# Designing a minibinder against a helix-hairpin-helix domain

A small protein surface that mixes exposed backbone, charged side chains and a few nonpolar groups sets a binder a difficult chemical problem. Every polar group that is buried needs a partner to replace the water it loses, while nonpolar groups need neighbors of matching shape. The target here presents such a surface. It is a helix-hairpin-helix DNA-binding motif class 1 domain-containing protein from Acidobacteriota, and the sequence may represent just one domain of it.

Target sequence: MKPVNINTATSEELQQVPGIGPATARKILQMRKSYGAFKSVDDLLAIRGLGQKRLDKMRKYLTVGKAVAPKTVQPSPNPASSPQKPQDKP

The starting design, a helical minibinder of 89 residues: SEAERLFKEVEAFFKKIFKENGETEALKKTKRMFIELRYSPLKDKLRIIERTKRYLKKNEDKLTDKMLFFFFNSLNTFARIFEEEIANQ

Backbone model:
């Protein structure tokens, strides 16, 4: 089963994850739109009602896409904003 | 350092939300937990992060979505930074 990227997935794709229903998917999309991309699956703890136990059960179905590339304008590997956003660490 | 820049962002965020939302008890306690995190020894920092996350989750009804996003994002980033520092010892 392939992981669902919480930064790019549609509501329908999110709802394929066991433990994510329509209300949770809506909140994921709202937060992503309002506050920016998630940097870690653990950032989903910001969603009301989604506690550590539920997150741990769904974690294997989720990803943040690691090297989150912007859409088309290739910022040349992102030293532009904060040099290591995608990354696993300098 | 990356940690110090993030602590400055957290401080600025508290100044902004105190102006916009007032100094509720939950926000004052959260700020104290971030101050404790900033000035505690490295060996204690991960424990303080986890305690702060538990407090935020328990009190999420007293916080806005913007606050929850910012606080969890910041704490998870701090955890990564300090885990790396501990591993380099």
């Amino acid at each position: 089963m392939k992981p669902v990227n919480i930064n790019t997935a549609t509501s329908e794709e999110l709802q394929q994850v066991p433990g994510i229903g329509p209300a949770t998917a809506r909140k994921i999309l709202q937060m992503r739109k309002s506050y920016g991309a998630f940097k870690s699956v653990d950032d989903l703890l910001a969603i009301r009602g989604l506690g550590q136990k539920r997150l741990d059960k769904m974690r294997k179905y989720l990803t943040v896409g690691k090297a989150v590339a912007p859409k088309t304008v290739q910022p040349s590997p992102n030293p532009a904003s904060s040099p290591q956003k995608p990354q696993d660490k300098p | 350092s990356e940690a110090e820049r993030l602590f400055k962002e957290v401080e600025a965020f508290f100044k902004k939300i105190f102006k916009e939302n007032g100094e509720t008890e939950a926000l004052k306690k959260t700020k104290r937990m971030f101050i404790e995190l900033r000035y505690s020894p490295l060996k204690d920092k991960l424990r303080i992060i986890e305690r702060t996350k538990r407090y935020l989750k328990k009190n999420e009804d007293k916080l806005t979505d913007k606050m929850l996003f910012f606080f969890f994002n910041s704490l998870n980033t701090f955890a990564r930074i300090f885990e790396e520092e501990i591993a380099n010892q």

All structures and changes in binding described here are computed by a model that evaluates predicted interfaces, and none is measured.

In the starting complex, helix 3 of the binder and the loop that follows it meet the target's Leu45 to Leu50 stretch. Binder helix 4 lies across the target's Met31, Tyr35, Phe38, Leu45 and Ala46 and reaches its Asp42 and Asp43. Every mutation is in the binder, and each mutant is built from the running best and compared with it.

## Helix 3 and the target loop around Arg48

The first mutant carries p.Asp61Asn. Binder Asp61, in helix 3, only grazes the target's Arg48. Predicted binding is weaker, and the starting design remains the running best.

Asn61 makes the same marginal contact, while further away the binder's Asn76 stops packing against target Asp42. Asparagine has nearly the shape of aspartate but no charge, so a lost attraction to the positive arginine is a plausible cause. Opposite charges can attract without forming a close salt bridge.

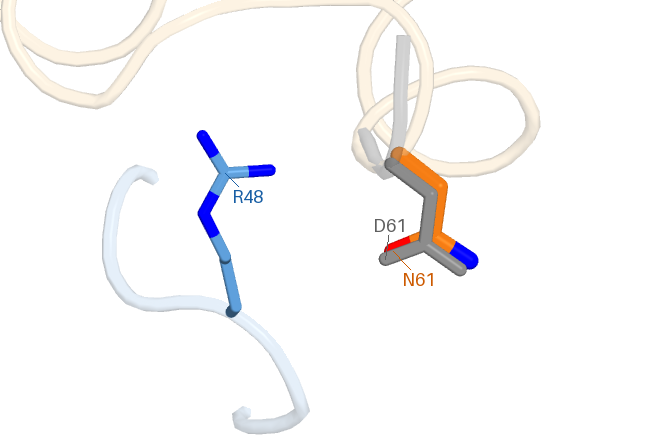
The p.Asp61Asn site beside target Arg48, with the old side chain gray, the new one orange and target residues blue, as in all the close-ups. Throughout, dashed lines are the polar contacts of just the one model drawn; some don't hold up in repeat predictions, and the text doesn't count them.

Also in helix 3, p.Lys57His replaces a lysine that hydrogen-bonds to the backbone of target Leu45, Ile47 and Leu50. This mutant underperforms in silico by a wide margin.

The model no longer places the binder with confidence, so no contacts can be assigned to His57. Lysine carries a positive amino group on a long, flexible chain, well suited to reaching a cluster of backbone carbonyl oxygens. The shorter, mostly neutral histidine probably cannot serve the same cluster.

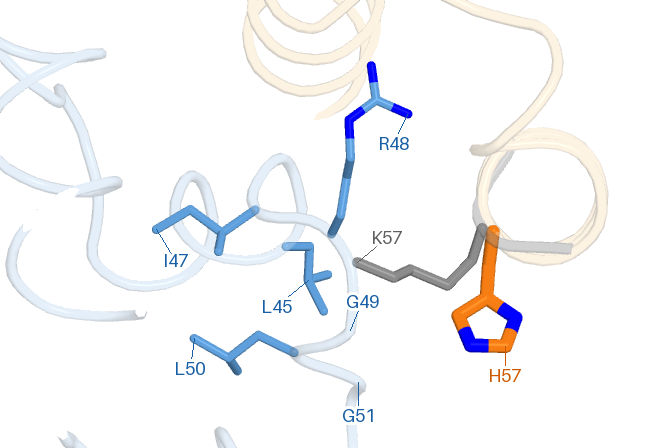
The p.Lys57His mutant laid onto the earlier design's pose, with target Leu45, Ile47, Arg48, Gly49, Leu50 and Gly51.

## Helix 4 and the target surface from Tyr35 to Ala46

The mutation p.Phe72Met alters a helix 4 residue whose ring rests on target Leu45 and Ala46. It is predicted to be strongly deleterious.

No reliable arrangement of the complex emerges. Methionine is also hydrophobic, but it offers a thin, flexible chain in place of a broad, rigid ring. The likely lesson is that this patch needs a particular shape as well as a nonpolar partner.

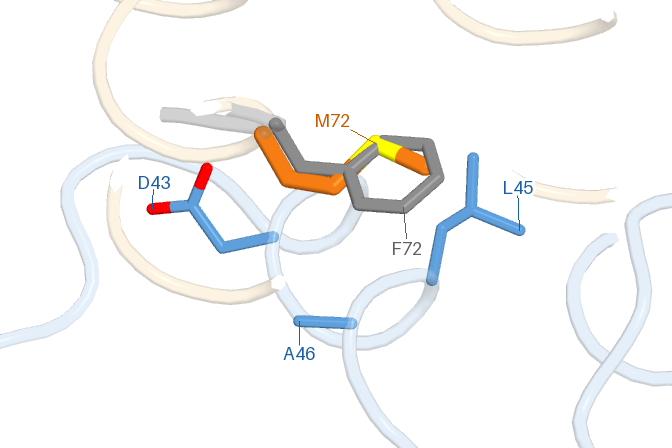
The p.Phe72Met site with target Asp43, Leu45 and Ala46.

The next mutant combines p.Glu2Ser and p.Leu68Ile. Binder Glu2, in helix 1, has no lasting contact with the target, whereas Leu68, in helix 4, sits against target Ala46 and Arg48. By the score, the pair is far inferior to the running best.

The binding mode becomes uncertain. Isoleucine branches closer to the backbone than leucine does, which could spoil the fit against alanine and the aliphatic stem of arginine. Position 68 is the more natural suspect, but the two mutations are not separated here.

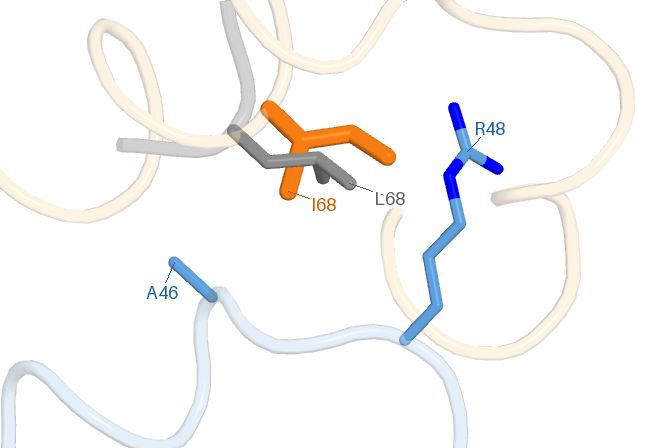
The p.Leu68Ile site with target Ala46 and Arg48.

Further along helix 4, p.Asn73Trp is paired with p.Arg80Glu. Binder Asn73 hydrogen-bonds to target Asp43, and Arg80 has no consistent partner on the target. This mutant underperforms in silico.

The binder shifts position. Trp73 merely brushes target Lys39 and Asp43, Glu80 lies loosely by Lys39, and binder Asp65 loses its packing on target Tyr35. Trading a hydrogen bond for a bulky ring that finds little to rest on may explain the decline, although the charge reversal could also contribute.

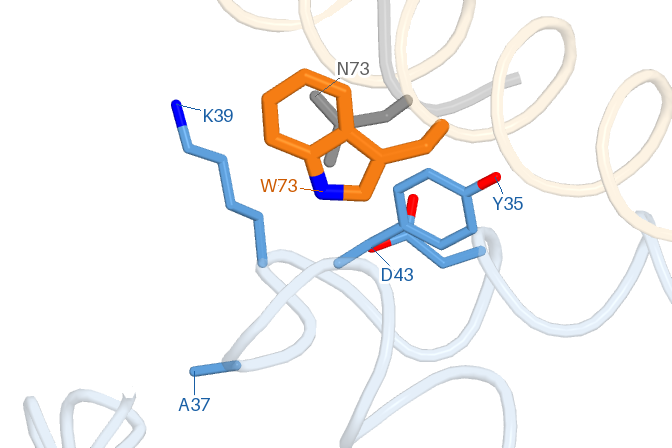
The p.Asn73Trp site with target Tyr35, Ala37, Lys39 and Asp43.

Another helix 4 mutant joins p.Lys66Tyr to p.Phe72Lys. Binder Lys66 lies against target Tyr35 and hydrogen-bonds to it through its own backbone, while Phe72 covers target Leu45 and Ala46. Predicted binding is much weaker.

The model finds no convincing placement. Putting a charged lysine on a nonpolar patch is likely to be costly, and the earlier loss with methionine shows that a change at position 72 can be enough. Little can therefore be concluded about tyrosine at position 66.

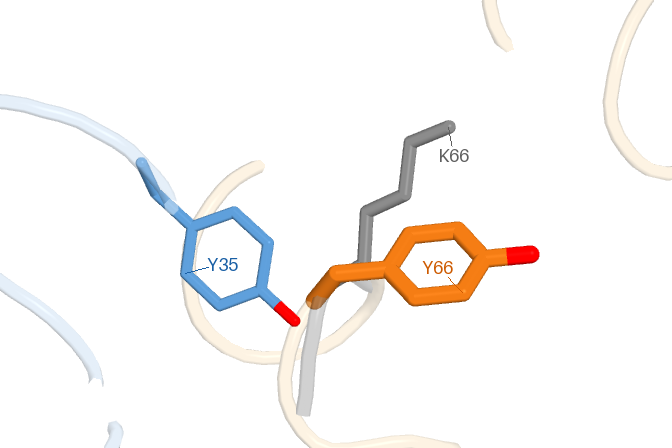
The p.Lys66Tyr mutation, laid onto the earlier design's pose, beside target Tyr35.

With p.Leu68Asp, the binder leucine that contacts target Ala46 and Arg48 changes on its own. The mutation is predicted to be highly deleterious.

The complex has no well-defined geometry. Although aspartate could in principle pair with arginine, it removes the nonpolar surface that leucine supplies and brings a charge that is expensive to shield from water. A nearby opposite charge apparently does not compensate for lost packing.

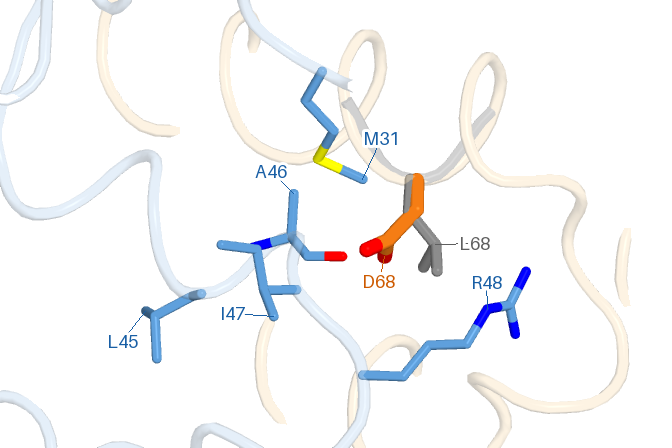
The p.Leu68Asp mutant laid onto the earlier design's pose, with target Met31, Leu45, Ala46, Ile47 and Arg48.

The following mutant carries p.Glu9Asp and p.Lys66Glu. Binder Glu9, in helix 1, makes no steady contact with the target, and Lys66 has its packing and backbone hydrogen bond with target Tyr35. The mutant outperforms the starting design in silico by a wide margin and becomes the running best, so both mutations are carried forward.

Asp9 stays out of contact. Glu66 still lies against Tyr35, though the backbone hydrogen bond is gone, so the contacts alone do not explain the gain. Glutamate keeps a short aliphatic stem for packing, and its negative charge may suit a target rich in lysine and arginine. Neither mutation is tested alone, so the credit belongs to the pair.

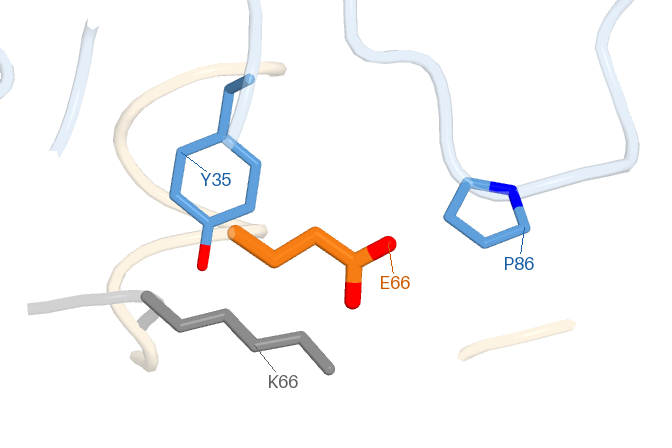
The p.Lys66Glu site with target Tyr35 and Pro86.

On this new background, p.Lys57Glu is combined with p.Phe72Tyr. Binder Lys57 bonds to the backbone of target Leu45, Ile47 and Leu50, and Phe72 contacts the target's Leu45 and Ala46. The result is far inferior by the score.

No trustworthy pose is found, and either mutation could be responsible. Glutamate cannot donate hydrogen bonds to backbone carbonyls and would tend to repel them. Tyrosine keeps the ring but adds a hydroxyl that needs both room and a polar partner.

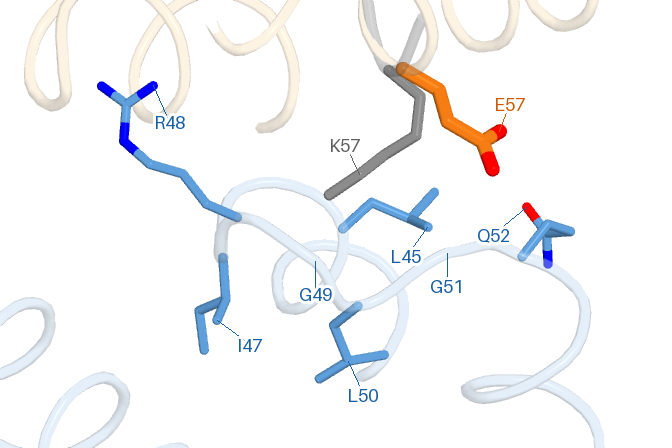
The p.Lys57Glu mutation laid onto the earlier design's pose, with target Leu45 and the stretch from Ile47 to Gln52.

The pair p.Glu66Asp and p.Phe72His changes the binder's contact with target Tyr35 together with its ring over target Leu45 and Ala46. Predicted binding is far weaker than for the running best.

The binder's position is again unresolved. Aspartate keeps the charge but has less reach, while histidine is smaller and more polar than phenylalanine. Given the sensitivity of position 72, this mutant cannot show whether the shorter acid is tolerated at position 66.

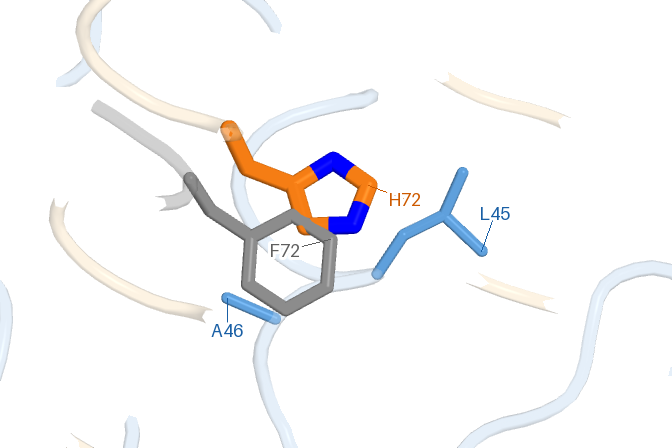
The p.Phe72His site with target Leu45 and Ala46.

## The outer helices and the patch at Leu45 and Ala46

In helix 1, p.Arg5His and p.Lys8Trp replace binder residues that have no stable contact with the target. Together they are predicted to be strongly deleterious.

Neither His5 nor Trp8 gains a steady contact, so the interface offers no direct explanation. Replacing two charged, helix-friendly residues with rings might disturb the binder's own structure, but that is conjecture.

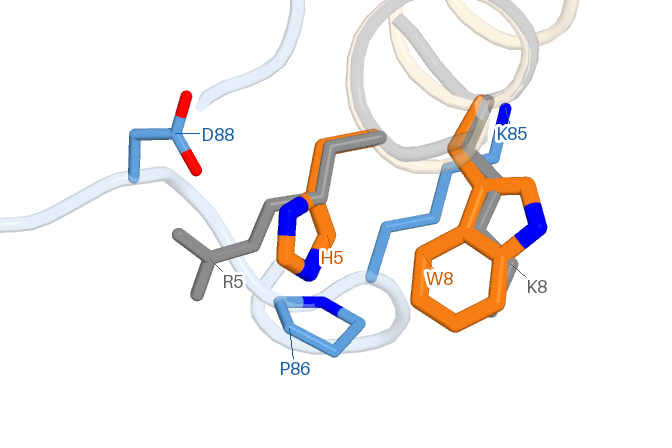
The p.Arg5His and p.Lys8Trp sites, with the old binder laid onto the new pose and target Lys85, Pro86 and Asp88 drawn.

The mutation p.Phe72Met now returns, this time in the binder that carries Asp9 and Glu66, where Phe72 still rests on target Leu45 and Ala46. The mutant falls far below the running best in silico.

As before, the model cannot settle on a complex. The same result in two backgrounds strengthens the inference that the shape of the phenyl ring matters.

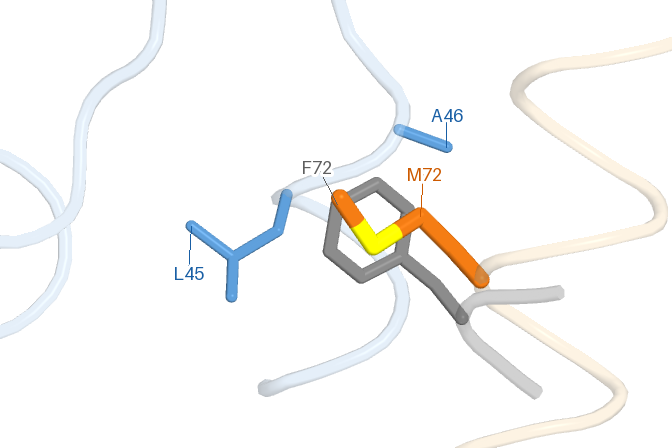
The p.Phe72Met site in this background, with target Leu45 and Ala46.

In helix 2, p.Arg38His changes a binder arginine with no persistent target contact. The mutation is predicted to be beneficial, and His38 joins Asp9 and Glu66 in the running best.

The histidine has no regular contact either, which leaves the gain unexplained at the interface. Less positive charge might help against a basic target, but the helix 1 mutant also sheds positive charge and loses ground, so this is no general rule.

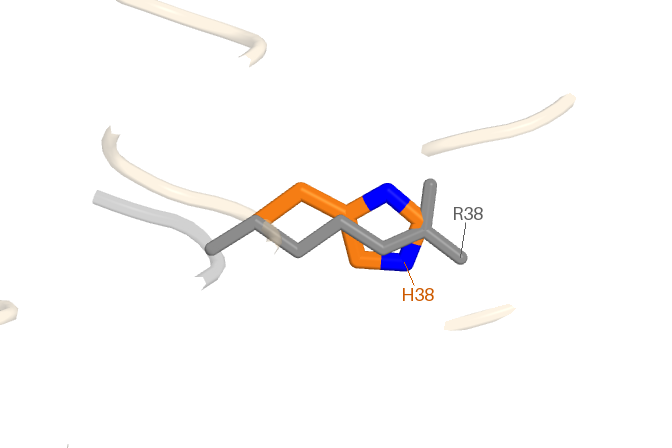
The p.Arg38His site, with no target residue close enough to be drawn.

## Helix 4 between Met31 and Asp43 of the target

The next mutant carries p.Asp65Leu and p.Phe69Trp. In the running best, binder Asp65 forms salt bridges with target Lys27 and Arg48 and lies against Met31 and Tyr35. Binder Phe69 nestles among the target's Met31, Tyr35 and Phe38. Predicted binding is much weaker.

The model gives no dependable pose. Leucine cannot form the salt bridges, and tryptophan may be too large for the space that phenylalanine fills. The loss cannot be divided between them.

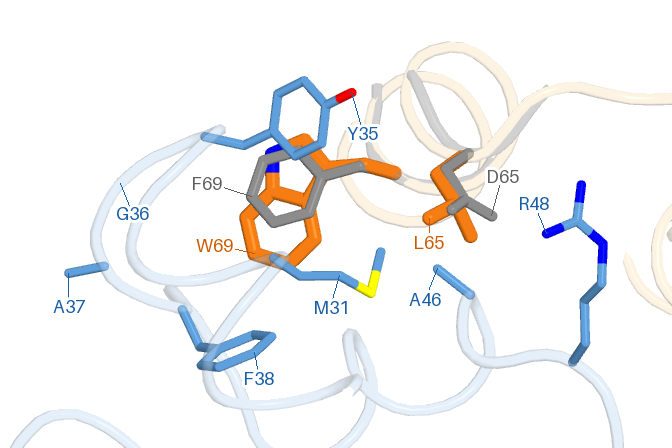
The p.Phe69Trp and p.Asp65Leu sites with target Met31, Tyr35, Gly36, Ala37, Phe38, Ala46 and Arg48.

The mutation p.Asn73Gln lengthens, by a single methylene group, the binder side chain that hydrogen-bonds to target Asp43. This mutant is superior by the score and becomes the running best, keeping Asp9, His38 and Glu66.

Gln73 retains the bond to Asp43, adds one to the backbone of target Ala37, and packs against target Lys39 and Asp43. The binder shifts, and its Asp65 gives up the salt bridge to target Lys27. The longer amide probably spans polar partners that asparagine cannot reach together and that the rigid tryptophan tried earlier does not engage.

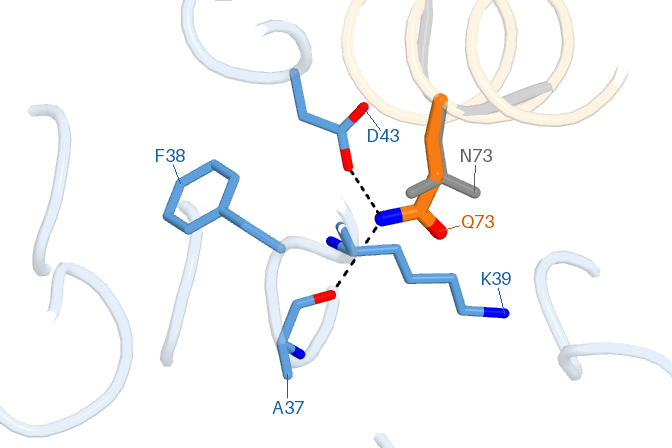
The p.Asn73Gln site, with the old binder laid onto the new pose and target Ala37, Phe38, Lys39 and Asp43 drawn.

With p.Phe69Asn, a small amide replaces the binder ring that sits among target Met31, Tyr35 and Phe38. The mutant underperforms heavily in silico and is not kept.

Its placement on the target is uncertain. Asparagine would leave much of this nonpolar pocket empty and put a polar group in it, which is the likely source of the loss.

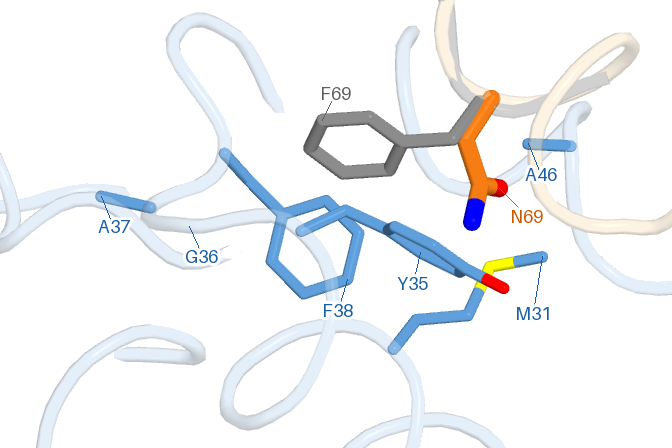
The p.Phe69Asn mutant laid onto the earlier design's pose, with target Met31, Tyr35, Gly36, Ala37, Phe38 and Ala46.

## What this target wants from a binder

The best design overall carries p.Glu9Asp, p.Arg38His, p.Lys66Glu and p.Asn73Gln. Its interface is modelled with confidence, and its predicted binding is much stronger than that of the starting design.

Final sequence: SEAERLFKDVEAFFKKIFKENGETEALKKTKRMFIELHYSPLKDKLRIIERTKRYLKKNEDKLTDEMLFFFFQSLNTFARIFEEEIANQ

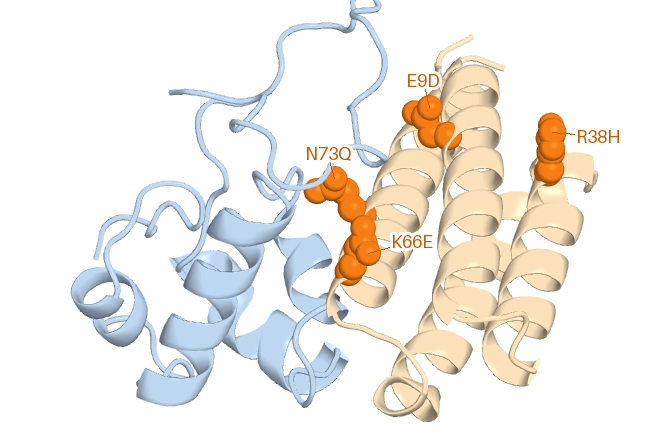
The whole final complex, with the target pale blue, the binder pale orange and the side chains that differ from the start shown as orange spheres.

The predictions favor a closely fitted nonpolar core on binder helix 4: Leu68 against target Ala46 and Arg48, Phe69 among target Met31, Tyr35 and Phe38, and Phe72 over target Leu45 and Ala46. They also favor the long hydrogen-bond donor Lys57 at the backbone of the target's Leu45 to Leu50 stretch.

Around this core, the preferred binder has acidic side chains at positions 61 and 65, near target Arg48, and Glu66 against target Tyr35, although the evidence for positions 65 and 66 comes from paired mutations. At position 73, the longer amide of glutamine is favored for linking target Ala37 and Asp43. Binder Glu60 and Leu63 hold target Arg48 through their backbones, and Asn76 bonds to target Asp42 and Asp43, but these positions are not varied.

The predictions argue against polar or charged groups in the core, against replacing Lys57, and against assuming that one hydrophobic side chain can stand in for another. Positions away from the interface also call for care, since mutations there move predicted binding in both directions.